Client: Which surface of the target does the binder cover?

Consultant: A mostly helical face of a DUF1987 domain-containing protein from a Flavobacteriales bacterium, where hydrophobic side chains lie beside several glutamates.

Client: The binder is a nanobody, and I number each chain sequentially rather than by an antibody scheme.

The target is: MEAINIKATRNTPAIRFDPVAHTFLLVGNSIPENAGEFYGPVISMIKDNMPALPDGTSFIFCLPYFNSSSLKAVYLLLTEIKSGMERGKKFDLVWHVEEEDDFMTEAAETFTEMTDLEFIFKTGLIEA

The starting design is: EVQLVESGGGLVQAGGSLRLSCVASGITLSNKRQAWYRQPPGNERDWVATIFRDAPISADSVKGRFTVSRDNAKNTLYLQMNSLEPEDTATYYCWDRRSSIWGQGTLVTVSS

Structure prediction before any mutation:
């Protein structure tokens, strides 16, 4: 899969894919005006390139805040990842939360419950 | 004592609609996370819809047909179910994250 390097803005997270390290990062606050327009190309790229993603690819999430349209978009992204894993891909899924941050902790749990994915939870914010 | 009480289930013909209610006592639902799950006969409990604070989201299997909502003044969670199909036959459960409490369930039967 080709490299992705979307820089964070005031309202949108950073999205990066490193084709050498095989790491996908989604990091930052997500309050886009149009979540479908922002996330749609990334979701499509993962879906279309799923056969080319090697086992051991890491998907790393750090979302201190997000709006309701981003909730749906991130859920759709996770369902593409889940579909690949159901077809035999072995990915590492990591979710960063801040200790005592109810929003981040509940959001990570909500995505876990909605998808049945097994996330490794890590404490501490990260930057892209 | 914390309780969640589901109601509104029943027998309905395919294509019909039902609105389920879940009344909470002993806890406040506002600005928190609640969900609806369902257990079809002889099967495991499946996620149906979640409200995360004020943001609703539904499972793909019911997308566009079922909508979760919450009336904070009545401390009540709702599930609006439209275009019902026989495959929607199940016991529907309300769940609240903070209390980790389930309701006792309300049976929905959709006949062909």

Consultant: All structures and outcomes here are computed, not measured. Each variant is compared with the reference, the best design so far.

Client: The binder's Phe52, in CDR2, rests against target Phe66, Phe103, Glu106, Ala107 and Thr110, and its Arg53 against Phe103. How do F52T and R53D together change affinity?

Consultant: They probably lower it, and no reliable pose emerges. Losing the ring or adding an acid near the target's glutamates could each be responsible.

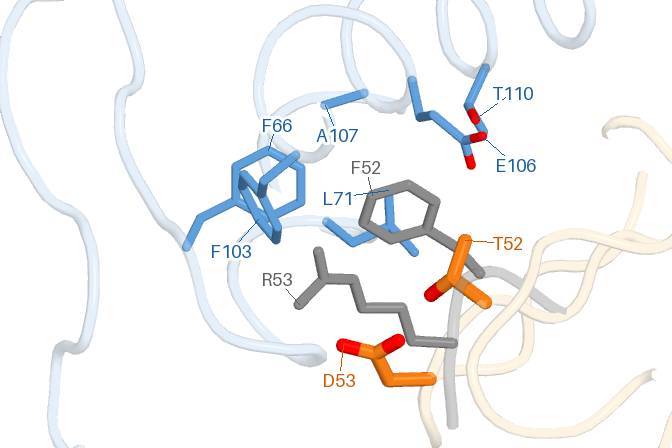
F52T and R53D overlaid on the earlier pose near target Phe66, Phe103 and Glu106, with old side chains gray, new ones orange and target residues blue. Dashes in these pictures mark polar contacts in a single prediction; the text goes by what most predictions agree on, which may be fewer bonds.

Client: Would F52M alone, replacing that same ring, improve on the reference?

Consultant: No, it is a predicted setback, with uncertain placement. Methionine is hydrophobic, but may lack the flat face that suits the target's phenylalanines.

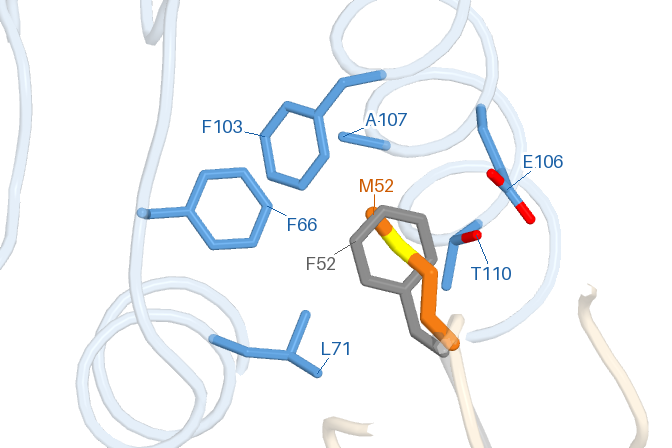
F52M beside target Phe66, Phe103 and Ala107.

Client: In CDR3, binder Arg97 forms a salt bridge with target Glu109. What happens to binding with R97M?

Consultant: It likely goes down. The bridge cannot survive, but without a dependable pose the cause stays open.

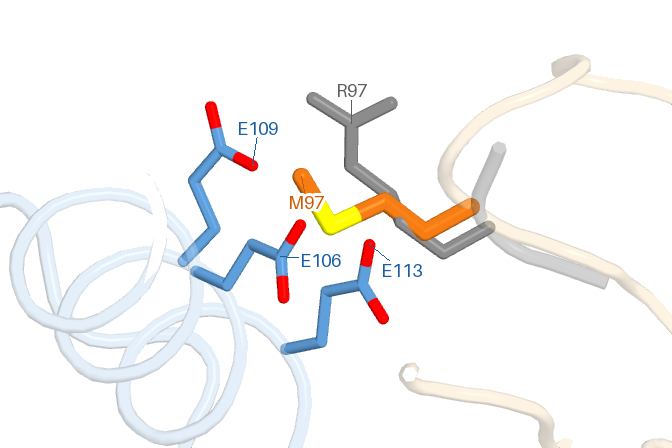
R97M beside target Glu106, Glu109 and Glu113.

Client: In CDR1, binder Arg33 pairs with target Glu109 and Glu113 and hydrogen-bonds to Thr110 and the Glu106 backbone; binder Gln34 has no lasting contact. With R33S and Q34L, is binding less or more avid?

Consultant: Far more avid, the prediction says, so this becomes the reference. Ser33 hydrogen-bonds to the same two target residues without the salt bridges, Leu34 makes no stable contact, and binder Arg97 now packs against Glu109. A small side chain may relieve crowding, though neither change can be credited alone.

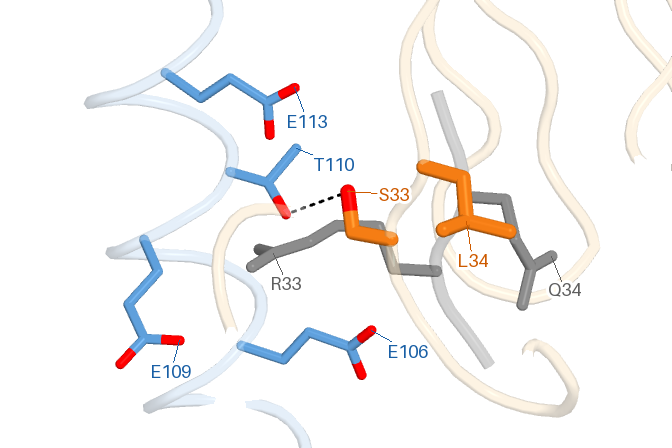
R33S and Q34L with target Glu106, Glu109, Thr110 and Glu113.

Client: Binder Phe52 still meets the patch around target Phe66 and Phe103. Does F52L tighten or loosen binding?

Consultant: The model has it greatly loosened, with no trustworthy pose. Leucine presumably cannot cover what the ring covers.

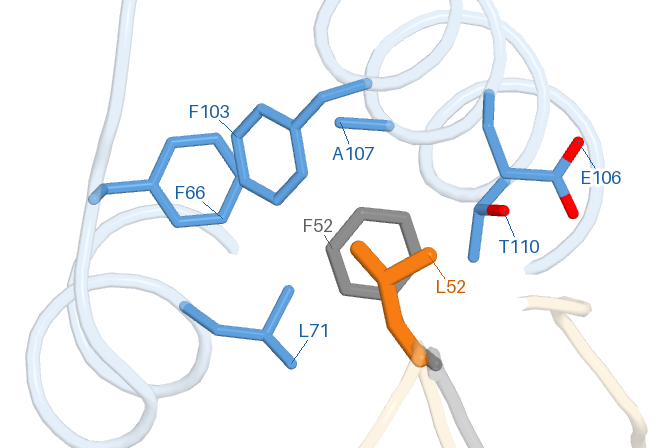
F52L beside target Phe66, Phe103 and Thr110.

Client: Binder Thr50 lies against target Met114. How does T50V affect affinity?

Consultant: It probably lowers it sharply, leaving the pose unresolved. Valine is similar in size, so the hydroxyl may matter, although the contacts do not show why.

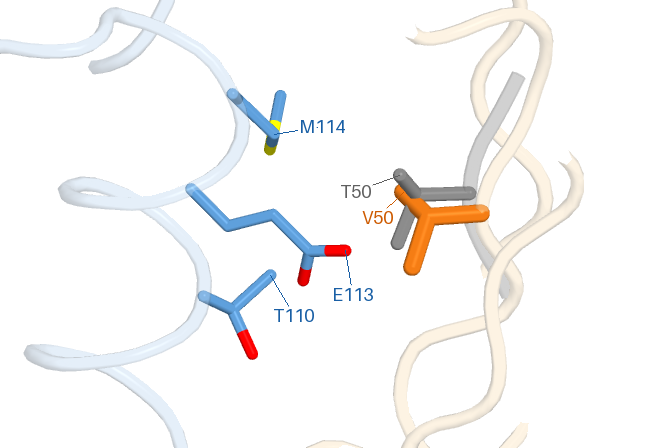
T50V near target Thr110, Glu113 and Met114.

Client: Binder Asn31 only grazes target Glu106, while Phe52 occupies the aromatic patch. Would N31R with F52W be an improvement?

Consultant: No, a large predicted setback, and the docking is unclear. Tryptophan may be too bulky, but the arginine could also be at fault.

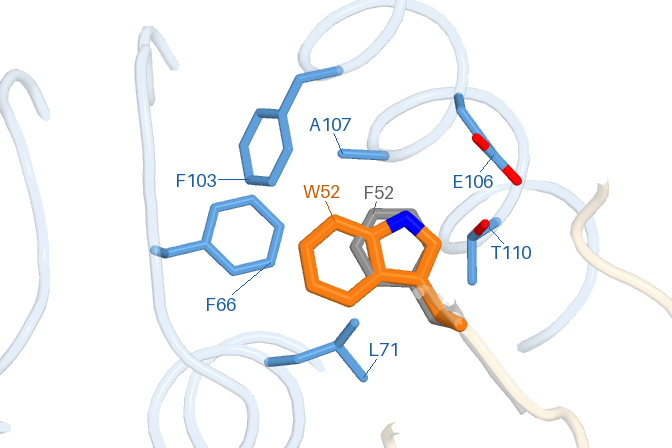
F52W beside target Phe66, Phe103 and Ala107.

Client: Binder Lys32 also just brushes target Glu106. What does K32R do to binding?

Consultant: It likely goes up, and this is the new reference. Arg32 has no persistent target contact. Binder Arg98 gains a salt bridge to Glu106, while Ser33 loses its hold on that residue, so the benefit looks indirect.

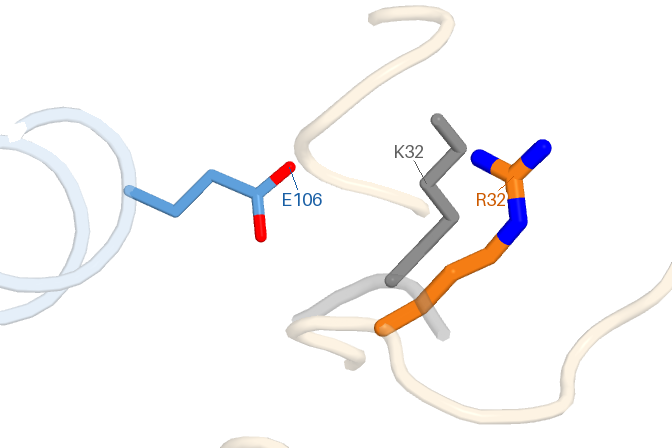
K32R near target Glu106.

Client: Binder Arg97 now packs and forms salt bridges with target Glu109 and Glu113. Is the R97L variant less or more avid?

Consultant: More avid, as modelled, so it takes over as the reference. Leu97 lies against target Glu106 and Glu109. Glutamates have nonpolar stems, and covering them may be worth more than exposed salt bridges.

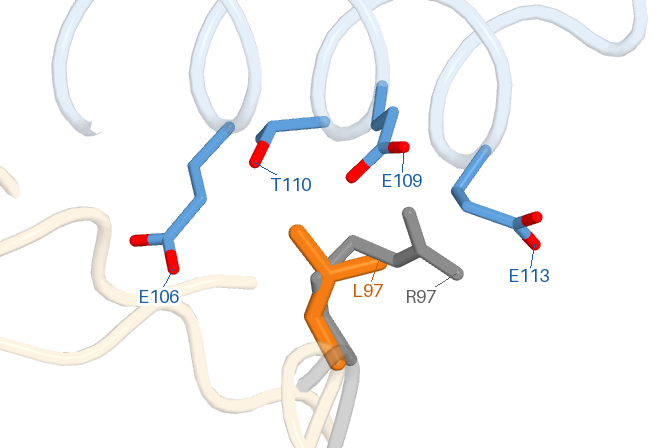
R97L beside target Glu106, Glu109 and Glu113.

Client: Binder Ile57 nestles among target Leu71, Lys72, Tyr75 and Met114. With I57R, is binding tightened or loosened?

Consultant: Greatly loosened, by the look of the prediction, with no settled pose. A positive charge probably suits neither this greasy patch nor the neighbouring lysine.

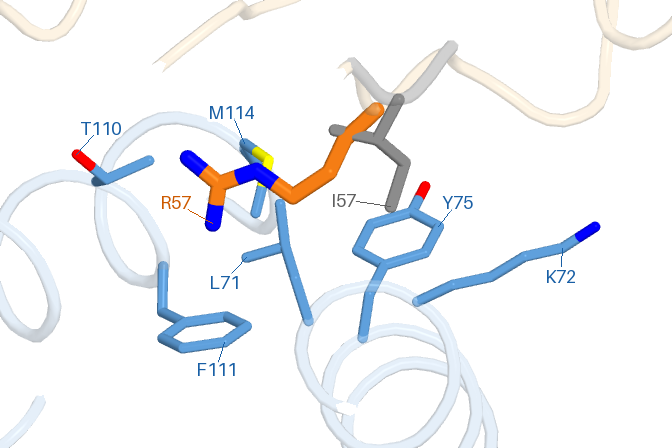
I57R overlaid on the earlier pose near target Leu71, Lys72, Tyr75 and Met114.

Client: How does L97K, replacing the binder leucine against target Glu106 and Glu109, change affinity?

Consultant: It probably lowers it a lot. Lys97 forms salt bridges with Glu109 and Glu113 but leaves Glu106, suggesting that charge pairing does not repay the lost packing.

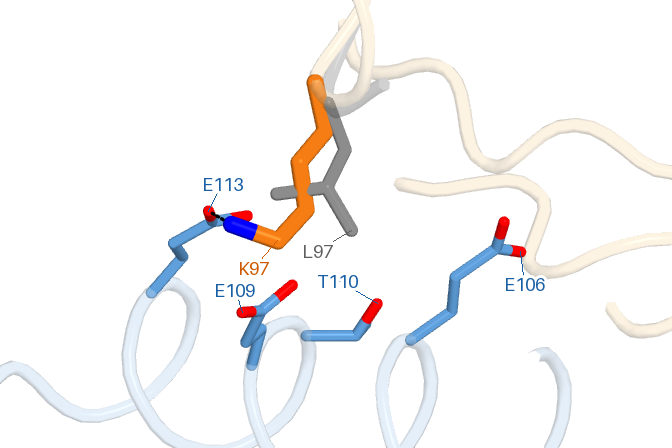
L97K beside target Glu106, Glu109 and Glu113.

Client: Binder Ala55 sits against target Ser68. Would A55N improve our hit?

Consultant: No, the model gives a major setback and cannot place the binder with confidence. There may be little room beyond a methyl group.

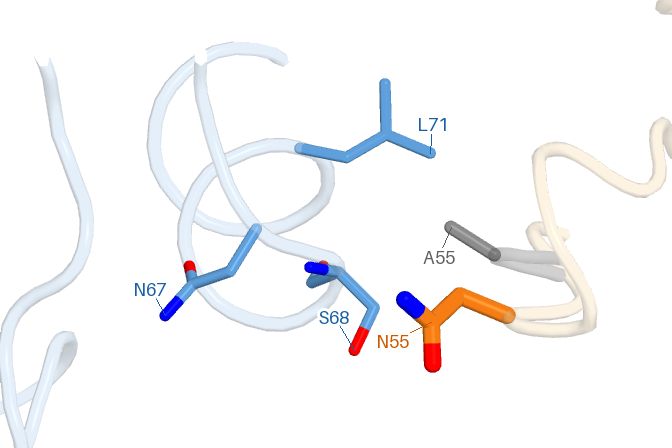
A55N overlaid on the earlier pose near target Asn67, Ser68 and Leu71.

Client: What happens with L97A, again at the leucine covering target Glu106 and Glu109?

Consultant: Binding likely drops steeply. Ala97 only skims Glu106 and Thr110. Binder Ser33 regains its backbone hydrogen bond to Glu106, Trp95 meets target Glu109 and Arg98 meets target Asp102, but these apparently cannot replace leucine's bulk.

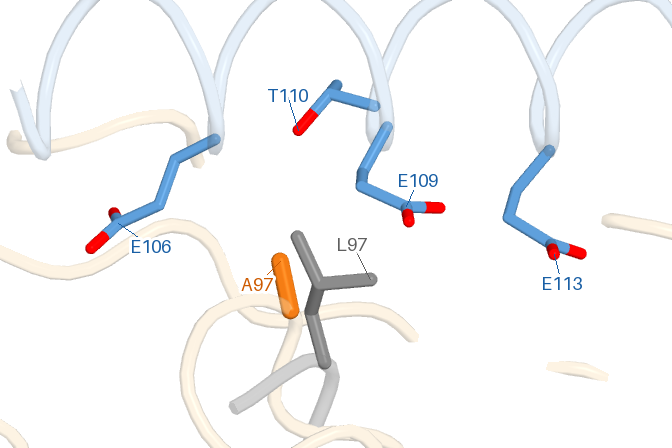
L97A near target Glu106, Glu109 and Thr110.

Client: Take binder Ile57, against target Leu71, Lys72, Tyr75 and Met114. Does I57M bind less or more avidly?

Consultant: Less avidly, by prediction. Met57 keeps the other partners but loses Leu71, perhaps because it lacks isoleucine's branch.

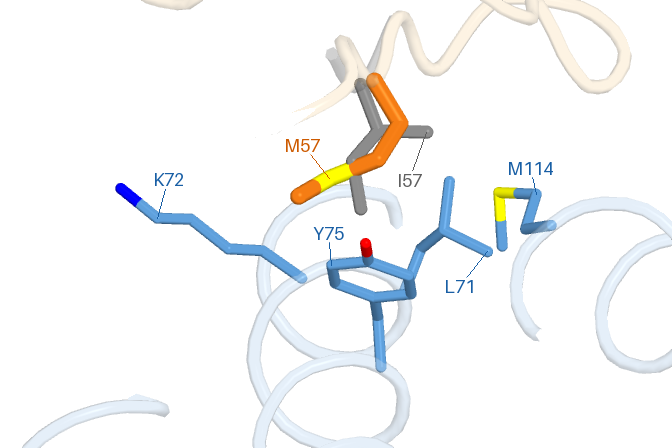
I57M among target Leu71, Lys72, Tyr75 and Met114.

Client: Binder Ala59 lightly touches target Tyr75, and Leu97 covers Glu106 and Glu109. Do A59V and L97I tighten or loosen binding?

Consultant: They are expected to loosen it markedly. Val59 holds no regular contact, and Ile97 shifts off Glu106 onto target Glu109, Thr110 and Glu113. Branching nearer the backbone may fit poorly, but the two changes cannot be separated.

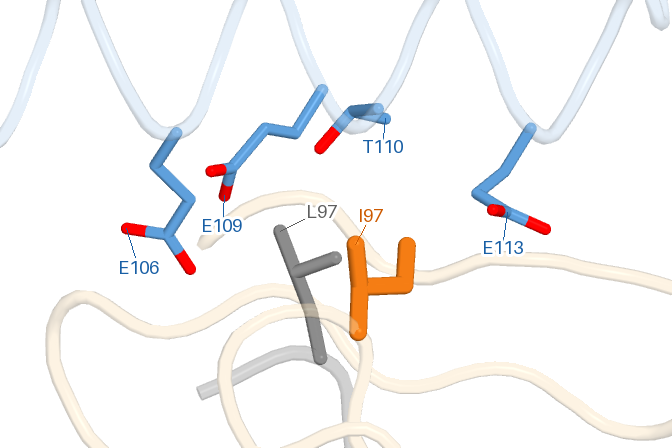
L97I beside target Glu106, Glu109, Thr110 and Glu113.

Client: How does I57V, at the binder isoleucine spanning target Leu71 to Met114, change affinity?

Consultant: It probably lowers it substantially, and the pose becomes doubtful. Valine keeps the branch but is a carbon shorter, so reach seems to matter too.

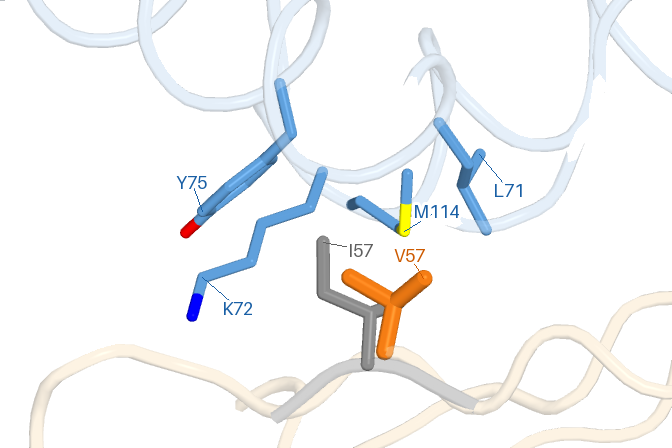
I57V overlaid on the earlier pose near target Leu71, Lys72, Tyr75 and Met114.

Client: Binder Ser58 has no consistent contact, whereas Phe52 meets target Phe66 and Phe103. Would F52N with S58L beat the reference?

Consultant: No, it is a large computed setback, without a convincing pose. A small polar residue on the aromatic patch is the likelier cause, though S58L may contribute.

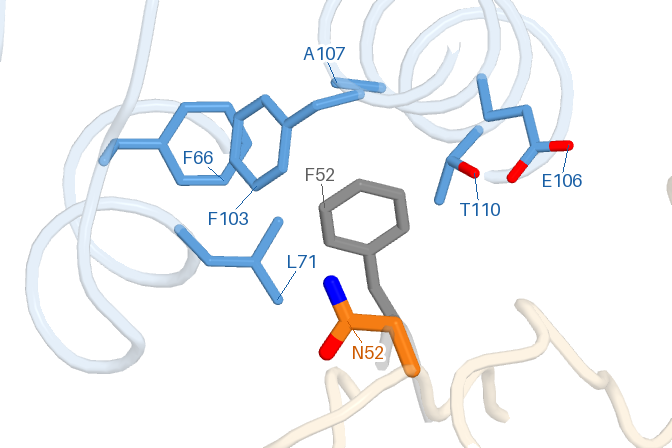
F52N overlaid on the earlier pose near target Phe66, Phe103 and Ala107.

Client: What happens to binding with A55H, replacing the binder alanine against target Ser68?

Consultant: It likely falls a long way, with no clear binding position. Like asparagine, histidine may be too large here.

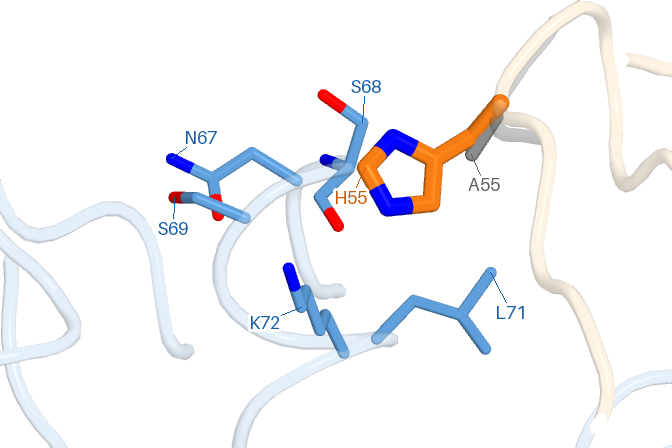
A55H overlaid on the earlier pose near target Asn67, Ser68 and Leu71.

Client: Which design is best overall?

Consultant: The one carrying K32R, R33S, Q34L and R97L. It is predicted to bind far better than the start, with a confidently modelled interface.

Its sequence is: EVQLVESGGGLVQAGGSLRLSCVASGITLSNRSLAWYRQPPGNERDWVATIFRDAPISADSVKGRFTVSRDNAKNTLYLQMNSLEPEDTATYYCWDLRSSIWGQGTLVTVSS

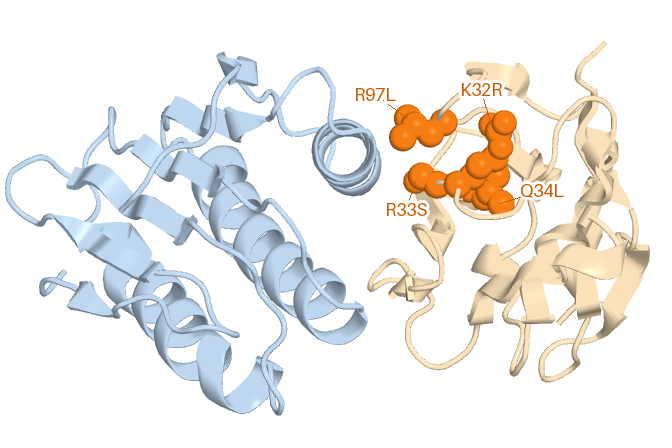
The final complex, target pale blue and binder pale orange, with side chains that differ from the start as orange spheres.

Client: So what does this target want from a binder?

Consultant: The predictions favor a closely fitted hydrophobic core: binder Phe52 on target Phe66 and Phe103, Ile57 among target Leu71, Lys72, Tyr75 and Met114, and little Ala55 against target Ser68. Binder Thr50 meets target Met114, as does framework Trp47, which is never varied.

Along the acidic helix, they favor binder Leu97 across target Glu106 and Glu109, and Ser33, introduced together with Leu34, hydrogen-bonding to target Thr110. Binder Arg53 and Arg98 pair with Glu106, Tyr37 and Trp95 meet target Glu113, and Arg32 seems to help indirectly.

They disfavor replacing the binder's ring at 52, enlarging 55, putting valine at 50, or shortening, unbranching or charging 57. At 97, they argue against shrinking the side chain or choosing a positive one simply because glutamates lie opposite.